# A nanobody series against the nlsA carrier domain

The surface covered by this nanobody was a largely helical patch, where exposed isoleucines lay near a glycine, a tyrosine and positively charged lysines. It belonged to the carrier domain of the nonribosomal peptide synthetase nlsA from Emericella nidulans.

Target sequence: HSEVTVEDRLKSIWSRVLAIPRDRISLDESFLALGGDSIAAITCMGYCKKQGMGVTVQDVLQSKSIRDLVTRVQEIK

Starting nanobody (VHH, 118 residues): EVQLVESGGGVVQPGGSLRLSCAASGFTDDYYALAWYRQAAGIERELIASIFSGGETLYVDSVKGRFTISRDNSENTMYLQMNSLRAEDTGLYYCARFDFDEEPKEYWGQGTLVTVSS

Predicted starting complex, target first:
Amino acid sequence: HSEVTVEDRLKSIWSRVLAIPRDRISLDESFLALGGDSIAAITCMGYCKKQGMGVTVQDVLQSKSIRDLVTRVQEIK
Amino acid sequence: EVQLVESGGGVVQPGGSLRLSCAASGFTDDYYALAWYRQAAGIERELIASIFSGGETLYVDSVKGRFTISRDNSENTMYLQMNSLRAEDTGLYYCARFDFDEEPKEYWGQGTLVTVSS
Repeated sequence: HSEVTVEDRLKSIWSRVLAIPRDRISLDESFLALGGDSIAAITCMGYCKKQGMGVTVQDVLQSKSIRDLVTRVQEIK
Repeated sequence: EVQLVESGGGVVQPGGSLRLSCAASGFTDDYYALAWYRQAAGIERELIASIFSGGETLYVDSVKGRFTISRDNSENTMYLQMNSLRAEDTGLYYCARFDFDEEPKEYWGQGTLVTVSS
């Protein structure tokens, strides 16, 4: 139907991992500010990799926002 | 039914080495991550290293170059080789497994104690 952007995919993954409704996730808040931790970050990395998006746990924990994290994503086959 | 069992902890002098093992049993998913966490007294558990089912590894900066995570799939065993140990490496080391299914699942061992002191 429509293209799903990296931002949209990350927003959905963060919603799942953090148990926060998708519409409550700001693209300008960090994973840590939304209540994430290293356990959640490993899970986030696992879901990202499943969708072909390469990020590290450190990328997830250190990014200032989803907008920032998008710039760190590497495509994987 | 599922089980993670750590072993290999002990007392060692600064600069020494230890090898931790985590034996896994009862797991059936093939898409997962394994990790070692460390908890010092009065501090939250912190991630040390992880290895993904595809072989990718991650280390936090404080252990890079000193610790190596690995696994033996034929034995369902994960290892943490710890070299050049420091007093600040003292703590309870937990093995953890994270399965990436429709719902996230996490499993934890009971921990193995590492003490680095002279």

Every structure here was predicted, and every binding outcome was computed from those models, not measured. Residues are numbered sequentially along each chain, without an antibody numbering scheme.

In the starting model, the nanobody's framework residues Tyr37, Leu47 and Trp108 gathered around target Ser38, Ile39 and Ile42. Among its binding loops, CDR1 reached target Lys50, CDR2 lay by Met45 and Lys49, and CDR3 ran from Ile39 to Lys50. Each mutant was made from, and compared with, the best design so far, called the parent.

1. E56F+F98Y changed the binder's Glu56 in CDR2, which formed a salt bridge with target Lys49, and Phe98 in CDR3, which rested on target Ile39 and Ile42. The mutant ranked worse than the parent. It could not be placed reliably on the target, so its contacts were unknown. Losing a charge pair or bringing a hydroxyl onto a nonpolar patch could each have been responsible.

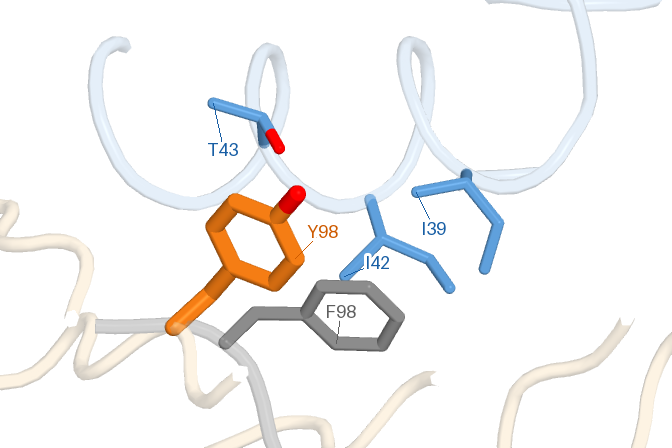
F98Y near target Ile39, Ile42 and Thr43, with the old side chain in gray, the new one in orange and target residues in blue. These views use one predicted model apiece and draw its polar contacts as dashes; the text follows the consensus of the predictions, so the two can differ.

2. F98D replaced the same ring over target Ile39 and Ile42 with a short, acidic side chain. Predicted affinity was lower, and no dependable binding arrangement emerged. A carboxylate is costly to strip of water, and the isoleucines probably offered nothing in return.

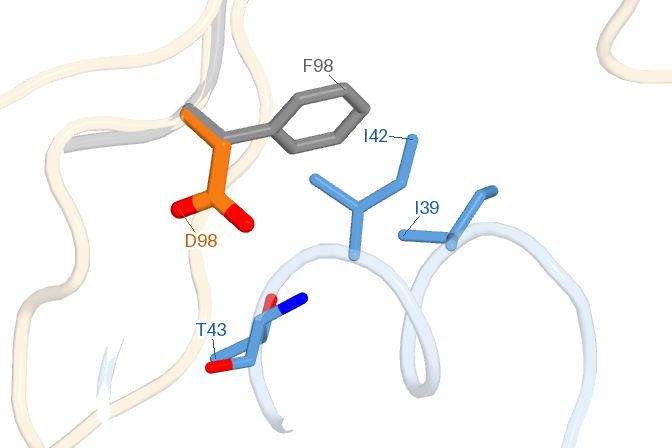
F98D laid onto the parent's pose, beside target Ile39, Ile42 and Thr43.

3. S53D put an acid in place of CDR2's Ser53, which had no consistent contact with the target. This mutant ranked better and became the parent. Asp53 formed a salt bridge with target Lys49. The binder's Phe52 also traded contact with target Gly46 for Ile42, while its Tyr31 lost hydrogen bonds to the target backbone at Gly46 and Lys50. The charge pair may have helped in this setting, but so may the rearrangement around it.

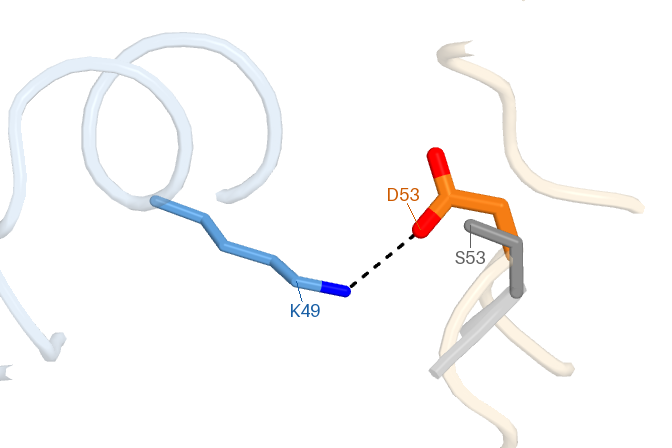
S53D shown with target Lys49.

4. P104I altered a CDR3 proline that, in the new parent, lay against target Arg16 and Tyr47. The change was predicted to weaken binding greatly, and it left the nanobody's position uncertain. Isoleucine is also nonpolar, so the likelier loss was proline's compact shape or its restraint on the loop backbone.

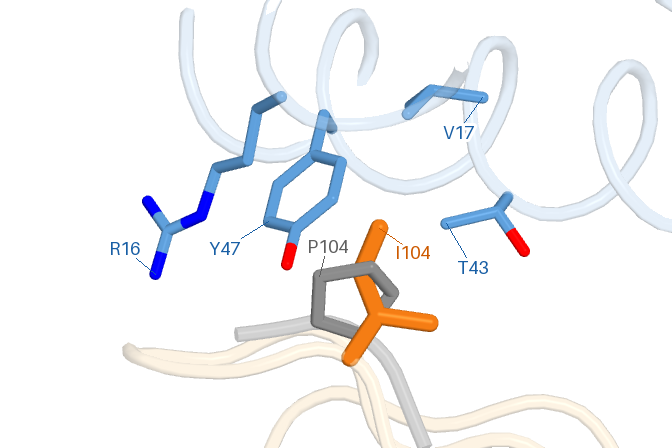
P104I among target Arg16, Val17, Thr43 and Tyr47.

5. Y31S+E56F replaced CDR1's Tyr31, which leaned on target Lys50, and Glu56, a salt-bridge partner of target Lys49. The pair ranked far worse. No trustworthy complex was obtained. Disturbing the contacts at both lysines may have loosened this side of the interface, though neither change was tested alone.

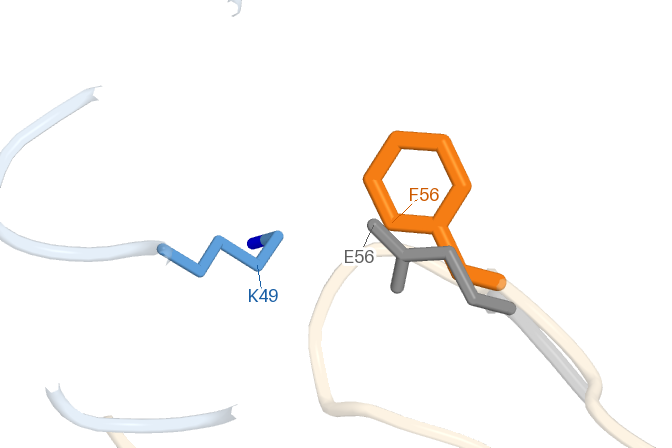
E56F next to target Lys49.

6. E102S swapped a CDR3 glutamate that only grazed target Arg16 and Tyr47 for serine. Predicted affinity was much lower, with no convincing fit to the target. Such faint contacts did not explain so large an effect. Longer-range attraction to the arginine, or a role in shaping the loop, was possible.

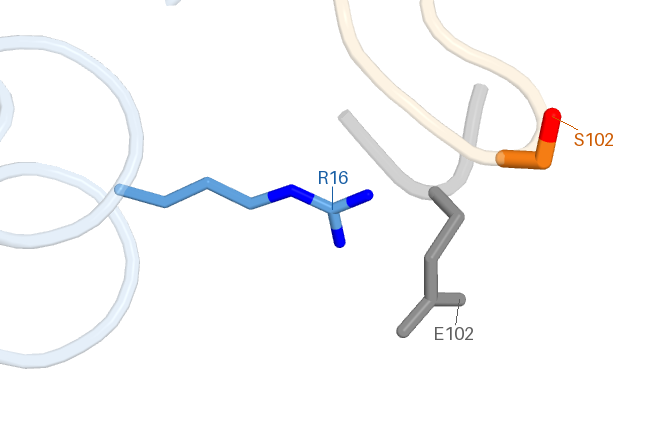
E102S alongside target Arg16.

7. A33L enlarged CDR1's Ala33, which just brushed target Ile42. The mutant ranked far below the parent, and its placement was unresolved. Light contact need not mean spare room, and leucine may have crowded either the target or the nanobody's own loops.

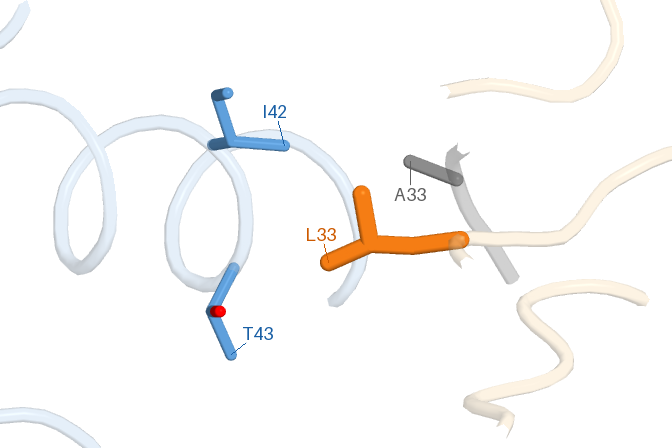
A33L with target Ile42 and Thr43.

8. D101T changed CDR3's Asp101, whose backbone was hydrogen-bonded to target Tyr47. Binding was predicted to be much weaker. Thr101 kept that bond, while the binder's Pro104 lost contact with target Arg16. This small shift hardly accounted for the result, so the missing negative charge near target Lys50, or threonine's different backbone preferences, may have mattered.

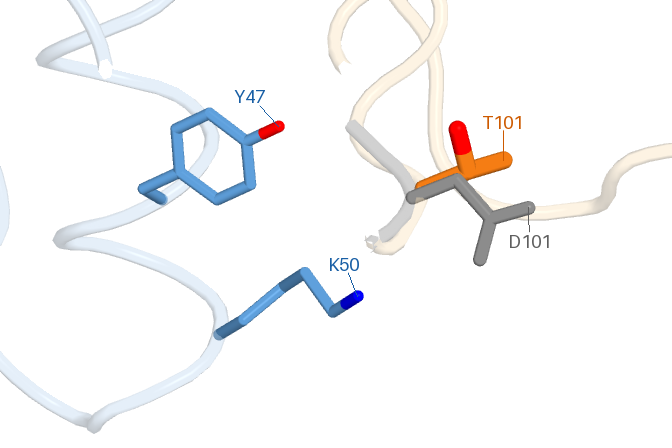
D101T beside target Tyr47 and Lys50.

9. D101M+E106M exchanged two CDR3 acids for methionines: Asp101, with its backbone bond to target Tyr47, and Glu106, at the fringe of target Ile39. This combination ranked far worse and gave no reliable model of the complex. It fitted a preference for negative charge in this loop, although the share owed to E106M was unknown.

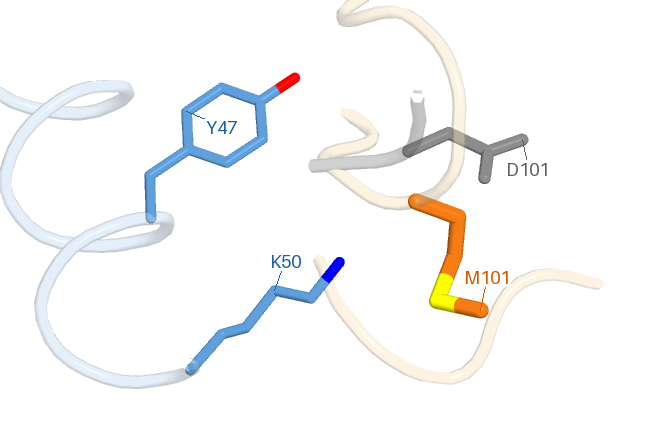
D101M superimposed on the parent's pose, with target Tyr47 and Lys50.

10. F98I put a branched aliphatic side chain where the binder's Phe98 met target Ile39 and Ile42. It was predicted to strengthen binding and was carried forward with S53D. Ile98 held both isoleucines and also reached target Thr43, while the binder's Phe100 left Thr43 and settled against target Lys50. A smaller side chain that stayed nonpolar probably let the loop sit more comfortably.

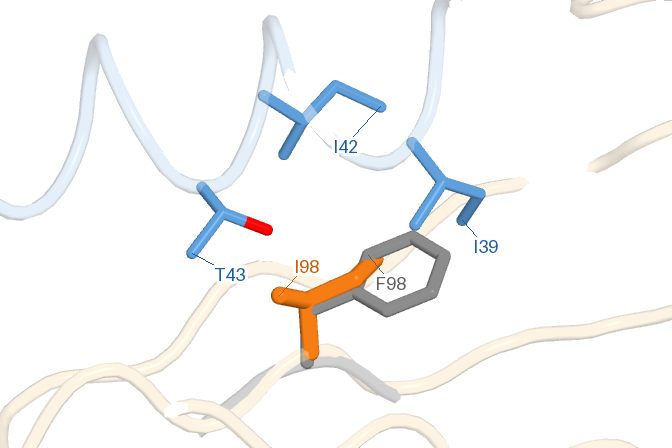
F98I against target Ile39, Ile42 and Thr43.

11. I98V+D99E shortened the binder's Ile98, which touched target Ile39, Ile42 and Thr43, and lengthened its neighbor Asp99, which had no lasting target contact. Predicted affinity was higher, and both changes joined the parent. Val98 retained the isoleucine contacts but let go of Thr43, and Glu99 came lightly against target Thr43 and Tyr47. Valine was apparently enough to cover the patch, but the gain could not be assigned to either change.

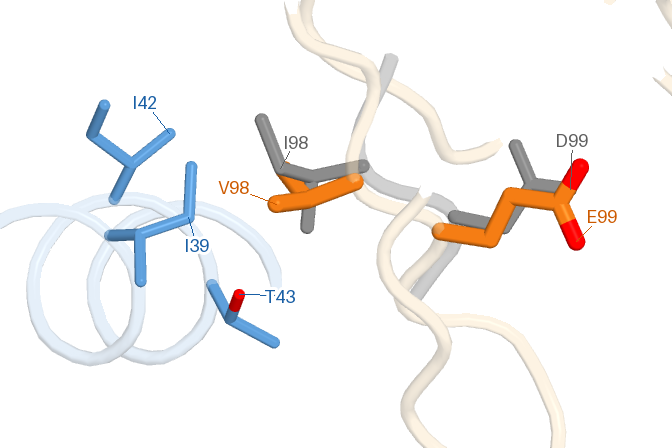
I98V+D99E with target Ile39, Ile42 and Thr43.

12. A96E+E99V added an acid at CDR3's Ala96, marginally in contact with target Ile39, and removed one at Glu99, which skimmed target Thr43 and Tyr47. The ranking was far worse, and the mutant found no well-defined position. A charge beside the isoleucine was a plausible cause, as was the loss of Glu99.

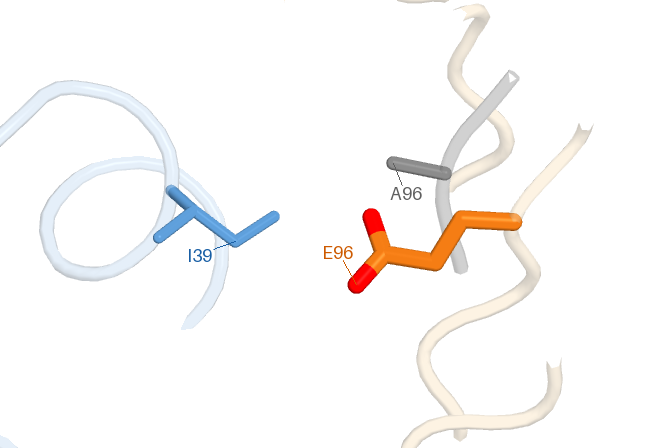
A96E near target Ile39.

13. A33K placed a long, positive side chain at the binder's Ala33, still in slight contact with target Ile42. Predicted affinity fell sharply. The model was too uncertain to show new contacts, but the similar outcomes for lysine and leucine suggested that space here was limited.

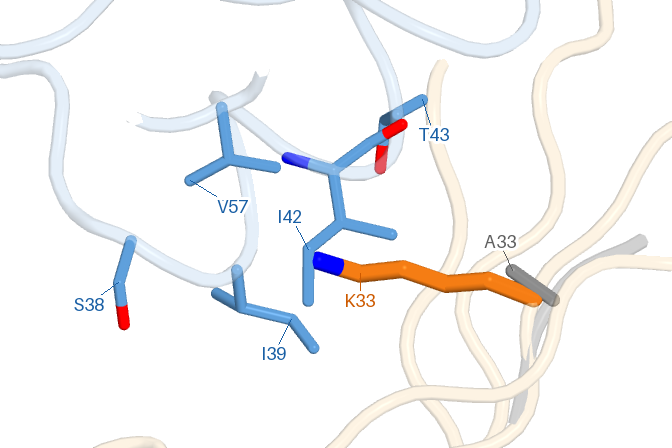
A33K laid onto the parent's pose, amid target Ser38, Ile39, Ile42, Thr43 and Val57.

14. Y31S+F100L replaced two of the binder's aromatic residues. Tyr31 rested on target Lys50, while Phe100 covered target Gly46, Tyr47 and Lys50 and hydrogen-bonded to that lysine through its backbone. Together the changes were predicted to weaken binding greatly. Ser31 made a hydrogen bond to Lys50, and Leu100 kept the backbone bond while lying on target Thr43, Gly46 and Tyr47. The binder's Phe52, Glu56 and Val98 picked up contacts, but Val98 lost target Ile42 and Asp101 lost a salt bridge to target Lys50. The new contacts seemingly could not replace the rings and charge around that lysine, though the two changes were not separated.

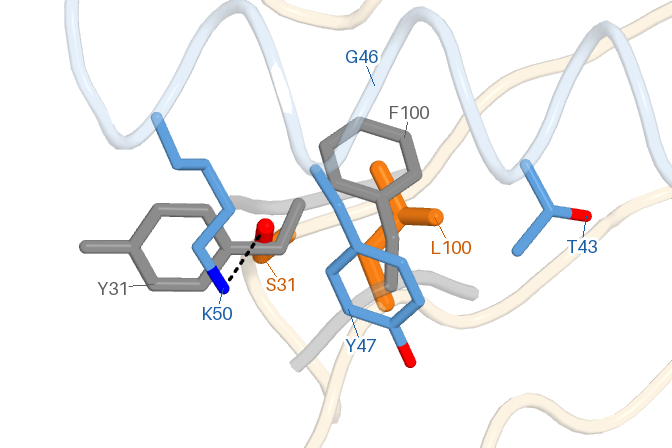
Y31S+F100L with target Thr43, Gly46, Tyr47 and Lys50.

15. F100D substituted aspartate for the binder's ring over target Gly46, Tyr47 and Lys50. It ranked far worse, and no credible bound arrangement was found. Glycine leaves a shallow, flat spot on a helix, which a ring probably covered better than a small charged group could, even with a lysine nearby.

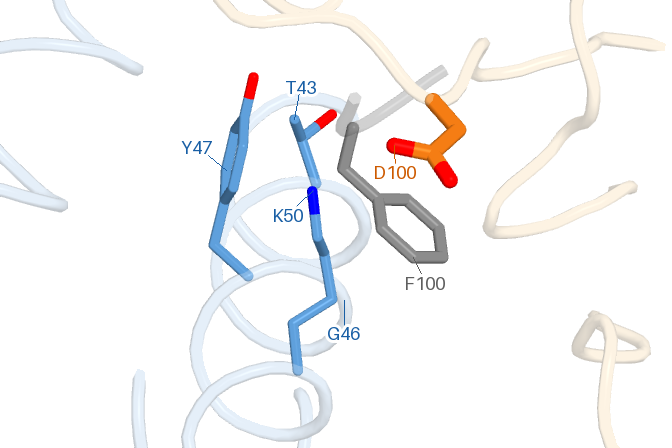
F100D overlaid on the parent's pose, by target Thr43, Gly46, Tyr47 and Lys50.

16. D53K reversed the charge of the binder's Asp53, which was paired with target Lys49. Predicted affinity was essentially unchanged, and the parent was kept. Lys53 made no persistent target contact. The bridge therefore seemed dispensable in this parent, perhaps because the binder's Glu56 also served Lys49, and it may not have been the whole reason that S53D helped.

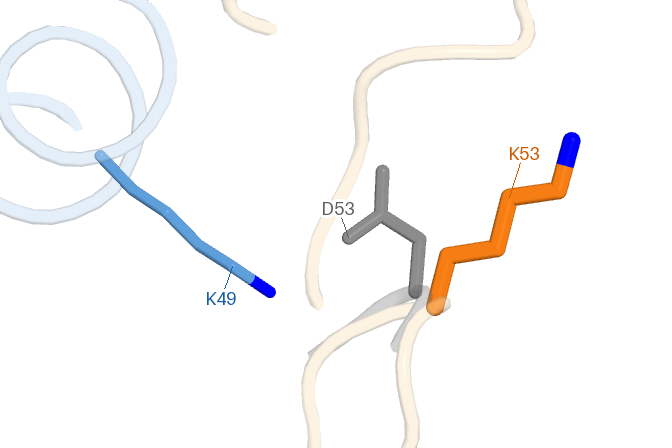
D53K shown with target Lys49.

The best design overall was mutant 11, which carried S53D+F98V+D99E relative to the start. It ranked far better than the starting nanobody, and its interface was predicted with confidence.

Final sequence: EVQLVESGGGVVQPGGSLRLSCAASGFTDDYYALAWYRQAAGIERELIASIFDGGETLYVDSVKGRFTISRDNSENTMYLQMNSLRAEDTGLYYCARVEFDEEPKEYWGQGTLVTVSS

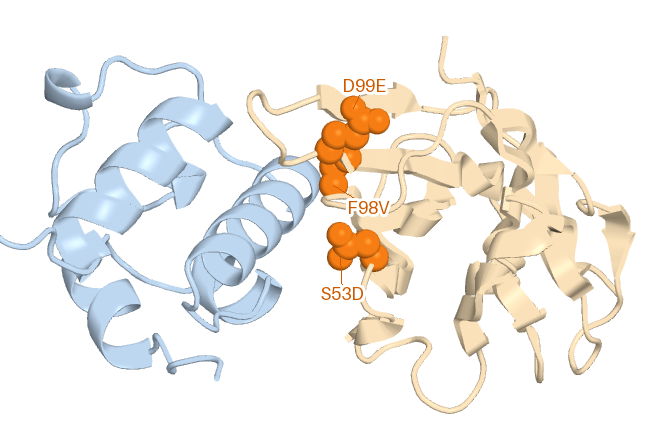
The final complex, with the target in pale blue, the nanobody in pale orange and the side chains of S53D+F98V+D99E as orange spheres.

Taken together, the predictions favored nonpolar cover for target Ile39 and Ile42, with a compact, branched isoleucine or valine at binder position 98. Framework Tyr37, Leu47 and Trp108 surrounded that patch, with Tyr37 hydrogen-bonded to target Ser38, while CDR2's Phe52 and Leu58 extended the cover to target Met45 and Val57. Those five binder residues were never varied. Farther along, the models favored keeping the binder's aromatic Phe100 over target Gly46 and Pro104 against target Arg16 and Tyr47. Tyr31 on target Lys50 also looked worth keeping, though it was only changed in pairs.

Around the target's basic residues, the predictions favored acids on the binder: Asp101 by Lys50, Glu102 near Arg16 and, less certainly, Glu56 at Lys49, with position 53 more tolerant. The changes to avoid were bulk at binder position 33, aspartate at 98 or 100, and loss of the CDR3 proline or the acids at 101 and 102.